# Fitting a helical minibinder to proteasome assembly chaperone 3

Our target was proteasome assembly chaperone 3 from the spider group Entelegynae, possibly just one domain of it: MKDIEQRWDISSKTGKGVVGGRCTEIAVTEFRNKYFIIITDCGKIGSMVQVQMENSSGETICNSKVLFGIDKPEVLAVASSLAEICKFRKTVVFGLSLKLYSGQTVKELKDLLIEVIGAEQST

We started from this 69-residue minibinder: SKSEKKKKALEIVLKALYEMLRELRRKLKEVRKEEEDEDDEDKKKIIEKAEEALEILMDLIDDLREQKN

Modelled complex:
């Protein structure tokens, strides 16, 4: 008998690290049509950012926008950079709350995100 | 077990989604209370984005409900 329980299976991976001198938590969850990624160093969610990955004639274009919360270029830059790292084939929705959004923050978050994804990837 | 880990992950994610949903509804309520008779383009953009966010959050919650049975 074929198991028809689920055609897709939700998965969630979590981890903690220090980003910008602050204890930062990441949760990466794959939904049916989207990834949902929580990144917070205060236990709250300050911004919701959507990043869409579009293929146009062999080129992937990353379109991002802040749906609510802090709407600044540095927030979008962090979200876009992280979405590119994960090579998502789905739209990514970020729930972000960080004290600081900087180039150094992106580098540290990149390392932590890779660690979170790889730790339970079961390749 | 993998089933137990999946249930815990779903609970964590669902809690986060409801928290975001609550905050979004609160902010939308605040924006709408400011002034209903003003034709403010910035206010329209904030409301439009908030409504889009609400739709996304509801879609994710629906996906979770399908997983939980």
């Amino acid at each position: 008998m074929k198991d028809i329980e689920q055609r897709w299976d939700i998965s969630s991976k979590t981890g903690k690290g220090v980003v910008g001198g602050r204890c930062t938590e990441i949760a990466v969850t794959e939904f049916r049509n989207k990834y949902f990624i929580i990144i917070t160093d205060c236990g709250k969610i300050g911004s919701m950012v959507q990043v869409q990955m579009e293929n146009s004639s062999g080129e992937t274009i990353c379109n991002s926008k802040v749906l609510f919360g802090i709407d600044k270029p540095e927030v979008l830059a962090v979200a876009s950079s992280l979405a590119e790292i994960c090579k998502f084939r789905k739209t990514v929705v970020f729930g972000l709350s960080l004290k600081l959004y900087s180039g150094q923050t992106v580098k540290e978050l990149k390392d932590l995100l890779i660690e979170v994804i790889g730790a339970e990837q079961s390749t | 077990s993998k089933s137990e880990k999946k249930k815990k992950a779903l609970e964590i994610v669902l809690k986060a989604l409801y928290e975001m949903l609550r905050e979004l509804r609160r902010k939308l309520k605040e924006v709408r209370k400011e002034e209903e008779d003003e034709d403010d383009e910035d206010k329209k953009k904030i409301i439009e984005k908030a409504e889009e966010a609400l739709e996304i959050l509801m879609d994710l919650i629906d996906d979770l409900r399908e997983q939980k049975n």

The binder's two helices lay across a site made of strands and loops. The target's strands supplied Phe36, Ile38, Met48, Leu67 and Phe68, and its loops added Ile10, Phe31, Lys34 and Ile45. However plausible they look, all the structures and binding effects here were computed, not measured. Each design was built on the best one so far, which I'll call the working design.

## The second helix and its neighbors

We began with A50L, A53G and L60M. Binder Ala50 had grazed target Leu67, Ala53 had rested on target Met48 and Leu67, and Leu60 on target Phe31, Lys34 and Phe36. Taken as a set, the substitutions appeared to favor binding in the prediction, and this became the working design. Leu50 reached target Phe68, Gly53 kept only faint contact, and Met60 retained leucine's partners. The added nonpolar contact may have helped, although two salt bridges to target Arg32 disappeared.

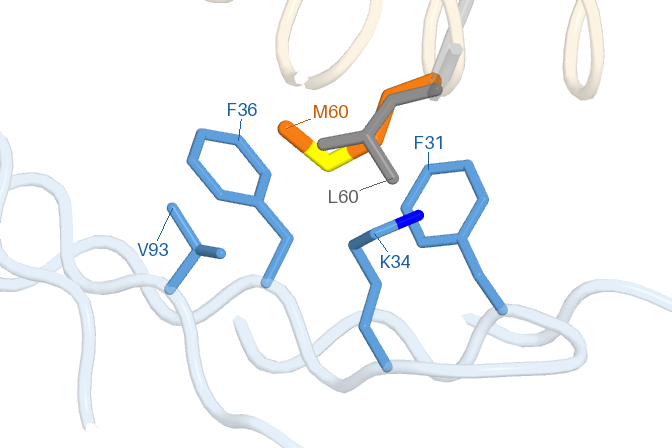
Binder substitution L60M beside target Phe31, Lys34 and Phe36, with the old side chain gray, the new one orange and target residues blue. Dashes in these pictures mark polar contacts in a single prediction; the text counts only contacts that most of the models share.

Next came D42E and Q67A. Binder Asp42 had no lasting target contact, while Gln67 lay against target Ile10 and hydrogen-bonded to its backbone. With both engineered in, the target was predicted to find the binder an unchanged partner. Glu42 stayed clear, and Ala67 kept the packing without the hydrogen bond, so that bond probably contributed little.

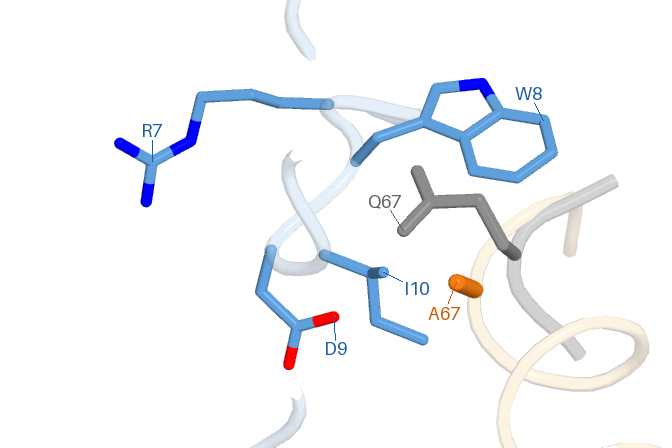
Binder Q67A beside target Trp8, Asp9 and Ile10.

L57Y and M60Q replaced binder Leu57, which sat on target Met48, and Met60, which met target Phe31, Lys34 and Phe36. Set against the working design, this variant was a far weaker predicted binder. No reliable bound arrangement emerged, so there were no new contacts to read. A bulky ring and a polar amide may have suited this greasy center poorly, but I couldn't separate their effects.

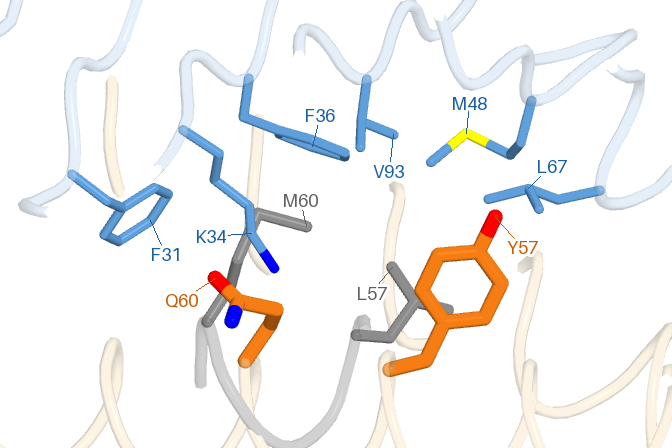
Binder M60Q and L57Y with target Phe31, Lys34, Phe36 and Met48.

L57Y returned alongside L17Q and I56H. Binder Leu57 had touched target Met48, Leu17 target Phe36, and Ile56 target Lys34 and Met48. So here was the deal: the modelled binding was worse. Gln17 stayed on Phe36, His56 met target Lys34 and Val93 and hydrogen-bonded to target Gln50, and Tyr57 made no steady contact. Losing two nonpolar contacts with Met48 could have outweighed the new polar interactions.

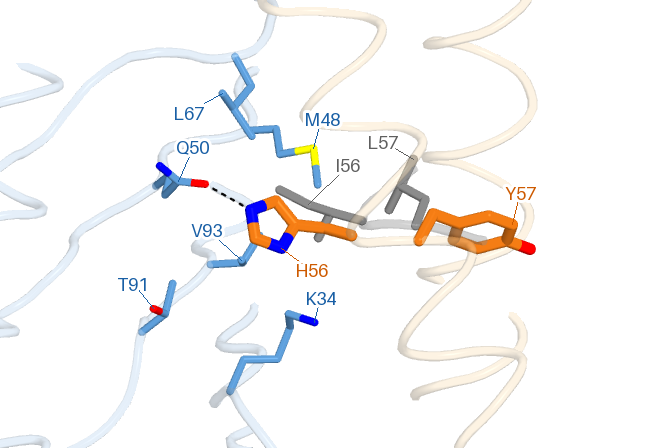
Binder I56H and L57Y with target Lys34, Met48, Gln50 and Val93.

L50A then restored the original alanine where binder Leu50 had leaned on target Phe68. Taken on its own, it appeared to disfavor predicted binding. Ala50 only brushed target Leu67, apparently too short to reach the aromatic ring. This isolated one of the first three substitutions and showed that Leu50 mattered in the working design.

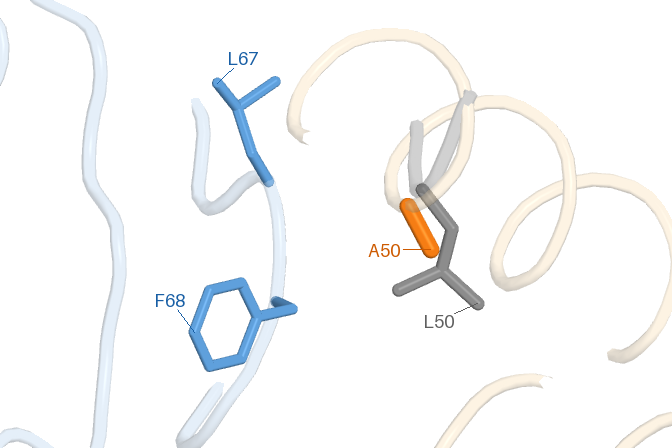
Binder L50A near target Leu67 and Phe68.

E66H and Q67A changed the binder's tail, where Glu66 had no steady partner and Gln67 packed and hydrogen-bonded at target Ile10. The target was expected to find this an equally tight partner. His66 skimmed target Arg7 and Ala67 stayed on Ile10, suggesting a tolerant edge of the interface.

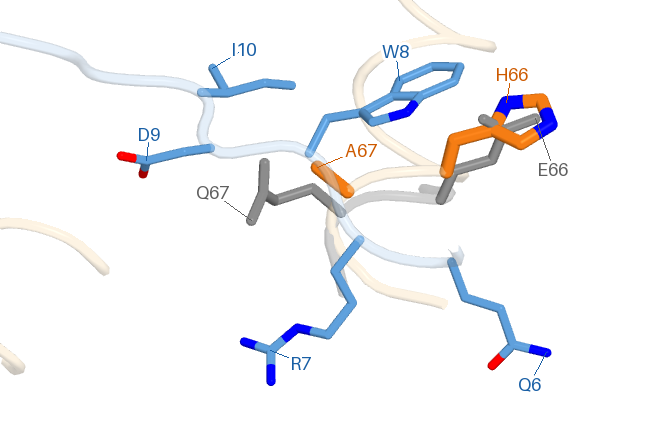
Binder Q67A and E66H near target Arg7, Trp8 and Ile10.

## The first helix and the rim of the site

M20F and E66F introduced two aromatic rings. Binder Met20 had contacted target Phe36, Ile45 and Met48, while Glu66 had been free. Against the working design, the variant was computed to be an equivalent binder. Phe20 kept those partners and added target Gly46, Ser47, Phe68 and Gly95, whereas Phe66 found none. Binder Leu50 lost Phe68, so the design may simply have traded one contact for another.

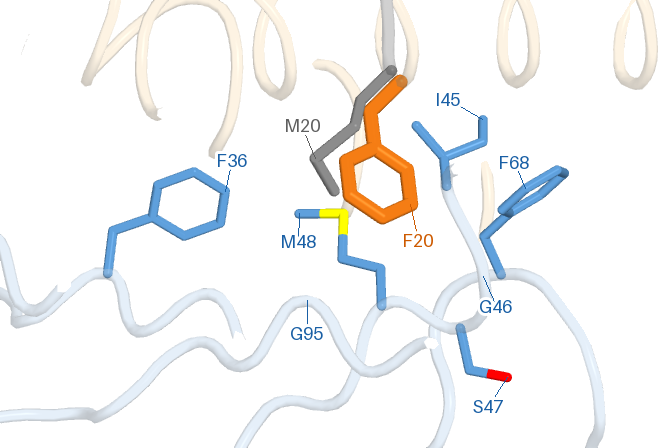
Binder M20F among target Phe36, Ile45, Met48 and Phe68.

Then we had A9R, L50V and L64F. Binder Ala9 had grazed target Ser12, Leu50 had met target Phe68, and Leu64 had covered target Ile10 and Phe31. This combination bound worse in the model. Arg9 hydrogen-bonded to the Ser12 backbone and reached target Thr14, and Phe64 kept leucine's partners. Val50 fell short of Phe68, as alanine had, which made it a plausible cause, though not an isolated one.

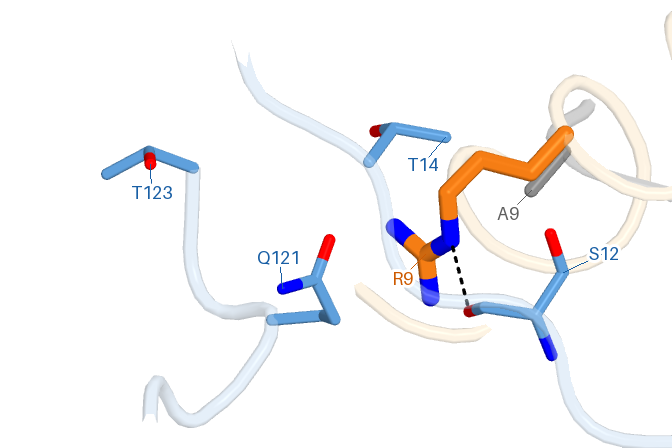
Binder A9R beside target Ser12 and Thr14.

A16W and Q67E altered binder Ala16, in faint contact with target Ile38 and Ile45, and Gln67, at target Ile10. Together they appeared neutral for predicted binding. Trp16 spread over target Ile38, Thr40, Gly43, Lys44 and Ile45. Glu67 stayed on Ile10 but brought its negative charge near target Asp9. Repulsion might have canceled a packing gain, or neither may have mattered much.

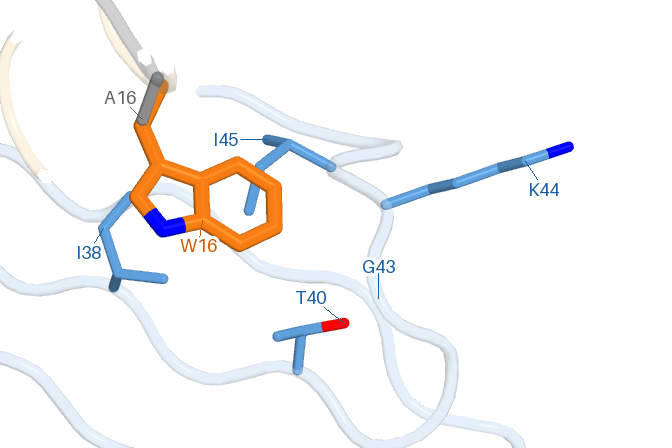
Binder A16W with target Ile38, Thr40, Lys44 and Ile45.

## Around target Leu67 and the Ile10 loop

E52D shortened binder Glu52, which had formed a salt bridge with target Lys65 and lain against target Leu67. The prediction left the target with an unchanged partner. Asp52 kept the bridge and gave up the packing, so glutamate's contact with Leu67 was probably worth little.

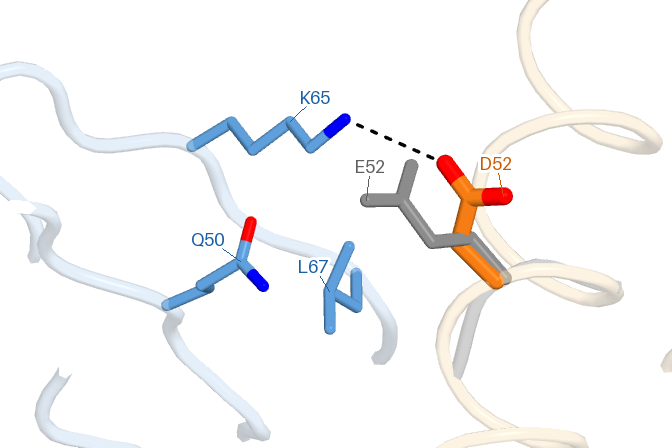
Binder E52D beside target Lys65 and Leu67.

K49M and I56M followed. Binder Lys49 had touched target Leu67 and paired with target Asp71, and Ile56 had touched target Lys34 and Met48. Compared with the working design, this was an equivalent binder by prediction. Met49 lay on target Lys65 and Leu67, and Met56 on target Met48 and Gln50. Both preserved a nonpolar contact, perhaps enough to make the salt bridge dispensable.

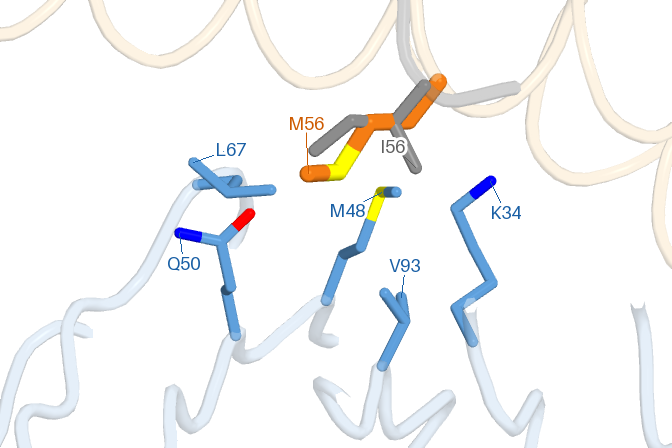
Binder I56M with target Lys34, Met48 and Gln50.

Q67A now came alone, removing the binder amide that had hydrogen-bonded to the backbone of target Ile10. Here the story was about the same computed binding. Ala67 still touched Ile10. A hydrogen bond at an exposed edge competes with water, which may be why this one was expendable.

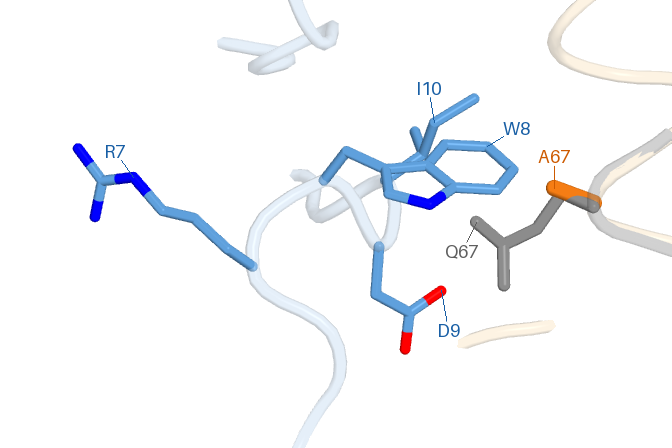
Binder Q67A with target Arg7, Trp8, Asp9 and Ile10.

L17M and M60L exchanged leucine and methionine. Binder Leu17 had rested on target Phe36, and Met60 on target Phe31, Lys34 and Phe36. As a pair, they appeared binding-neutral in the calculation. Met17 added Phe31 and Leu60 kept all three partners, while binder Leu50 slipped off target Phe68. The aromatic patch seemed to accept either nonpolar side chain.

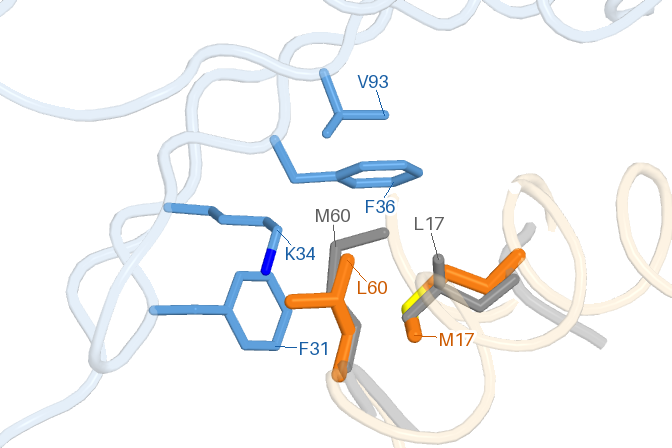
Binder M60L and L17M with target Phe31, Lys34 and Phe36.

L10K, E23R and L50K added positive charge. Binder Leu10 had grazed target Ile10 and Ser12, while Glu23 and Leu50 had both met target Phe68. The target was predicted to find this partner neither tighter nor looser. Lys10 brushed Ser12, Arg23 target Ile45, and Lys50 target Leu67 and Phe68. Lysine's long chain may partly have stood in for leucine, but these thinner contacts did not really explain the result.

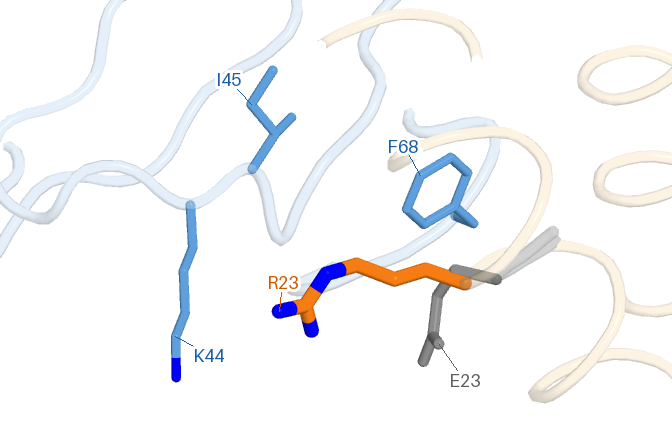
Binder E23R near target Lys44, Ile45 and Phe68.

L50V and Q67V put valines in place of binder Leu50, on target Phe68, and Gln67, on target Ile10. Beside the working design, this was a weaker predicted binder. Val67 kept its packing without the hydrogen bond, and Val50 merely grazed target Leu67. Since position 67 had tolerated other replacements, the short side chain at 50 was the likelier cause.

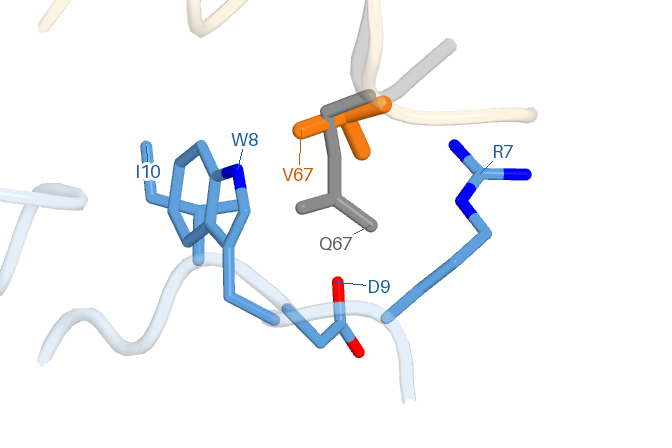
Binder Q67V beside target Trp8, Asp9 and Ile10.

E52I removed the charge of binder Glu52, which had bridged to target Lys65 and touched target Leu67. So here was the deal with this variant: it bound better in the model, and it became the working design. Ile52 lay against Leu67 with no salt bridge. Aspartate had kept the bridge and gained nothing, so a properly hydrophobic neighbor for Leu67 was probably more valuable than the charge pair.

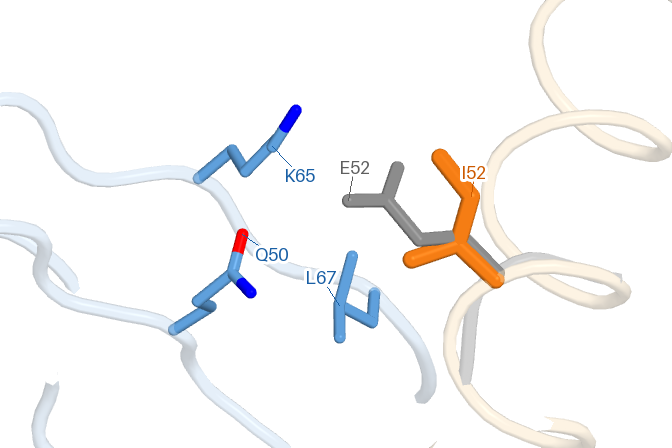
Binder E52I beside target Lys65 and Leu67.

## Along the first helix

L17H and E23D changed binder Leu17, on target Phe36, and Glu23, on target Phe68. Taken together, they appeared to disfavor modelled binding. Both new residues kept those partners, but binder Val13 lost Phe36 and Leu24 lost Phe68. Like the earlier design with Gln17, this hinted that Phe36 preferred a nonpolar neighbor, though neither design isolated position 17.

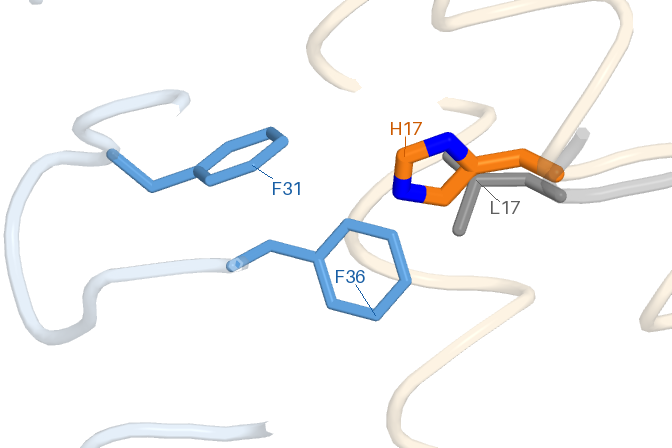
Binder L17H beside target Phe31 and Phe36.

L10F enlarged binder Leu10, which had only skimmed target Ile10 and Ser12. With it engineered in, the target was expected to find an unchanged partner. Phe10 settled against both residues, while binder Leu24 lost target Phe68. The extra packing may have been offset, or been too peripheral to count.

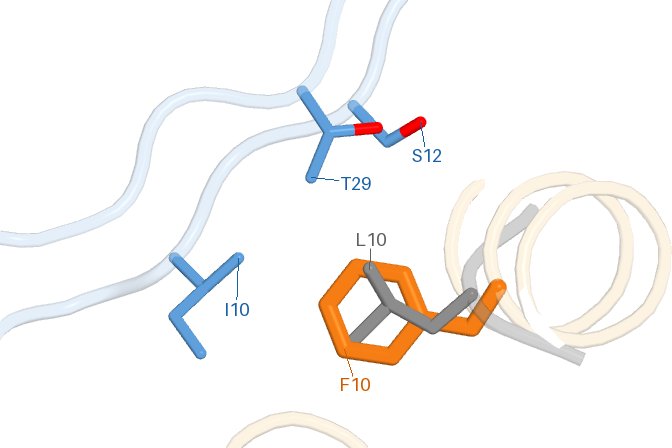
Binder L10F with target Ile10, Ser12 and Thr29.

I12K and A16H replaced binder Ile12, which had no steady target contact, and Ala16, which had grazed target Ile38 and Ile45. Set against the working design, this variant was a stronger predicted binder, and it was carried forward. Lys12 formed a salt bridge with target Glu25, and His16 packed against Ile38. Either the new charge pair or the closer fit could have been responsible, or both.

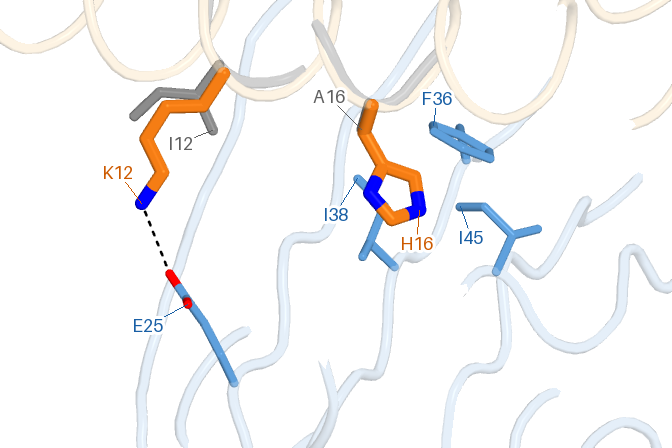
Binder A16H and I12K with target Glu25, Phe36, Ile38 and Ile45.

## The whole interface

That last design was the best overall. It carried I12K, A16H, A50L, E52I, A53G and L60M, had a confidently modelled interface, and was predicted to bind far better than the start.

Its sequence was: SKSEKKKKALEKVLKHLYEMLRELRRKLKEVRKEEEDEDDEDKKKIIEKLEIGLEILMDMIDDLREQKN

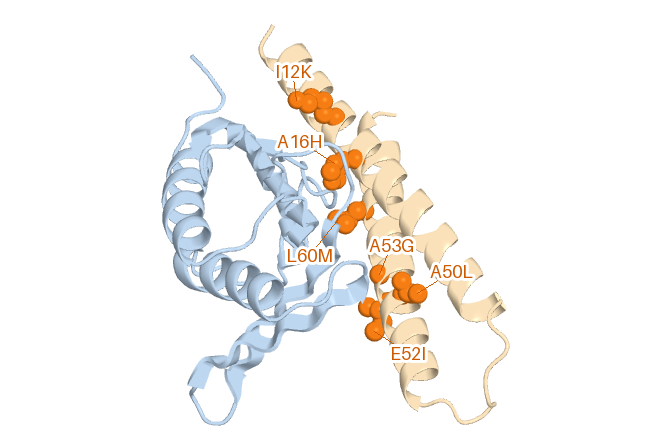
The final complex, with the target pale blue, the binder pale orange and side chains that differ from the start shown as orange spheres.

So what did this target want? The predictions favored a nonpolar center, with binder Val13, Leu17, Met20, Ile56, Leu57, Met60 and Leu64 covering target Phe31, Phe36 and Met48. Leucine and methionine both seemed acceptable at 17 and 60. Next to that center, the predictions favored a side chain at binder position 50 long enough to reach target Phe68, such as leucine, and a hydrophobic one at 52, such as isoleucine, against target Leu67. On the first helix, they favored Lys12 and His16 as a pair, facing target Glu25 and Ile38.

They argued against alanine and probably valine at binder position 50. Designs with polar residues at 17 or 60, or tyrosine at 57, also fared worse, though always with other substitutions present. Binder positions 66 and 67 were permissive, and designs with larger aromatic rings at 10, 16 or 20 added contacts without improving predicted binding.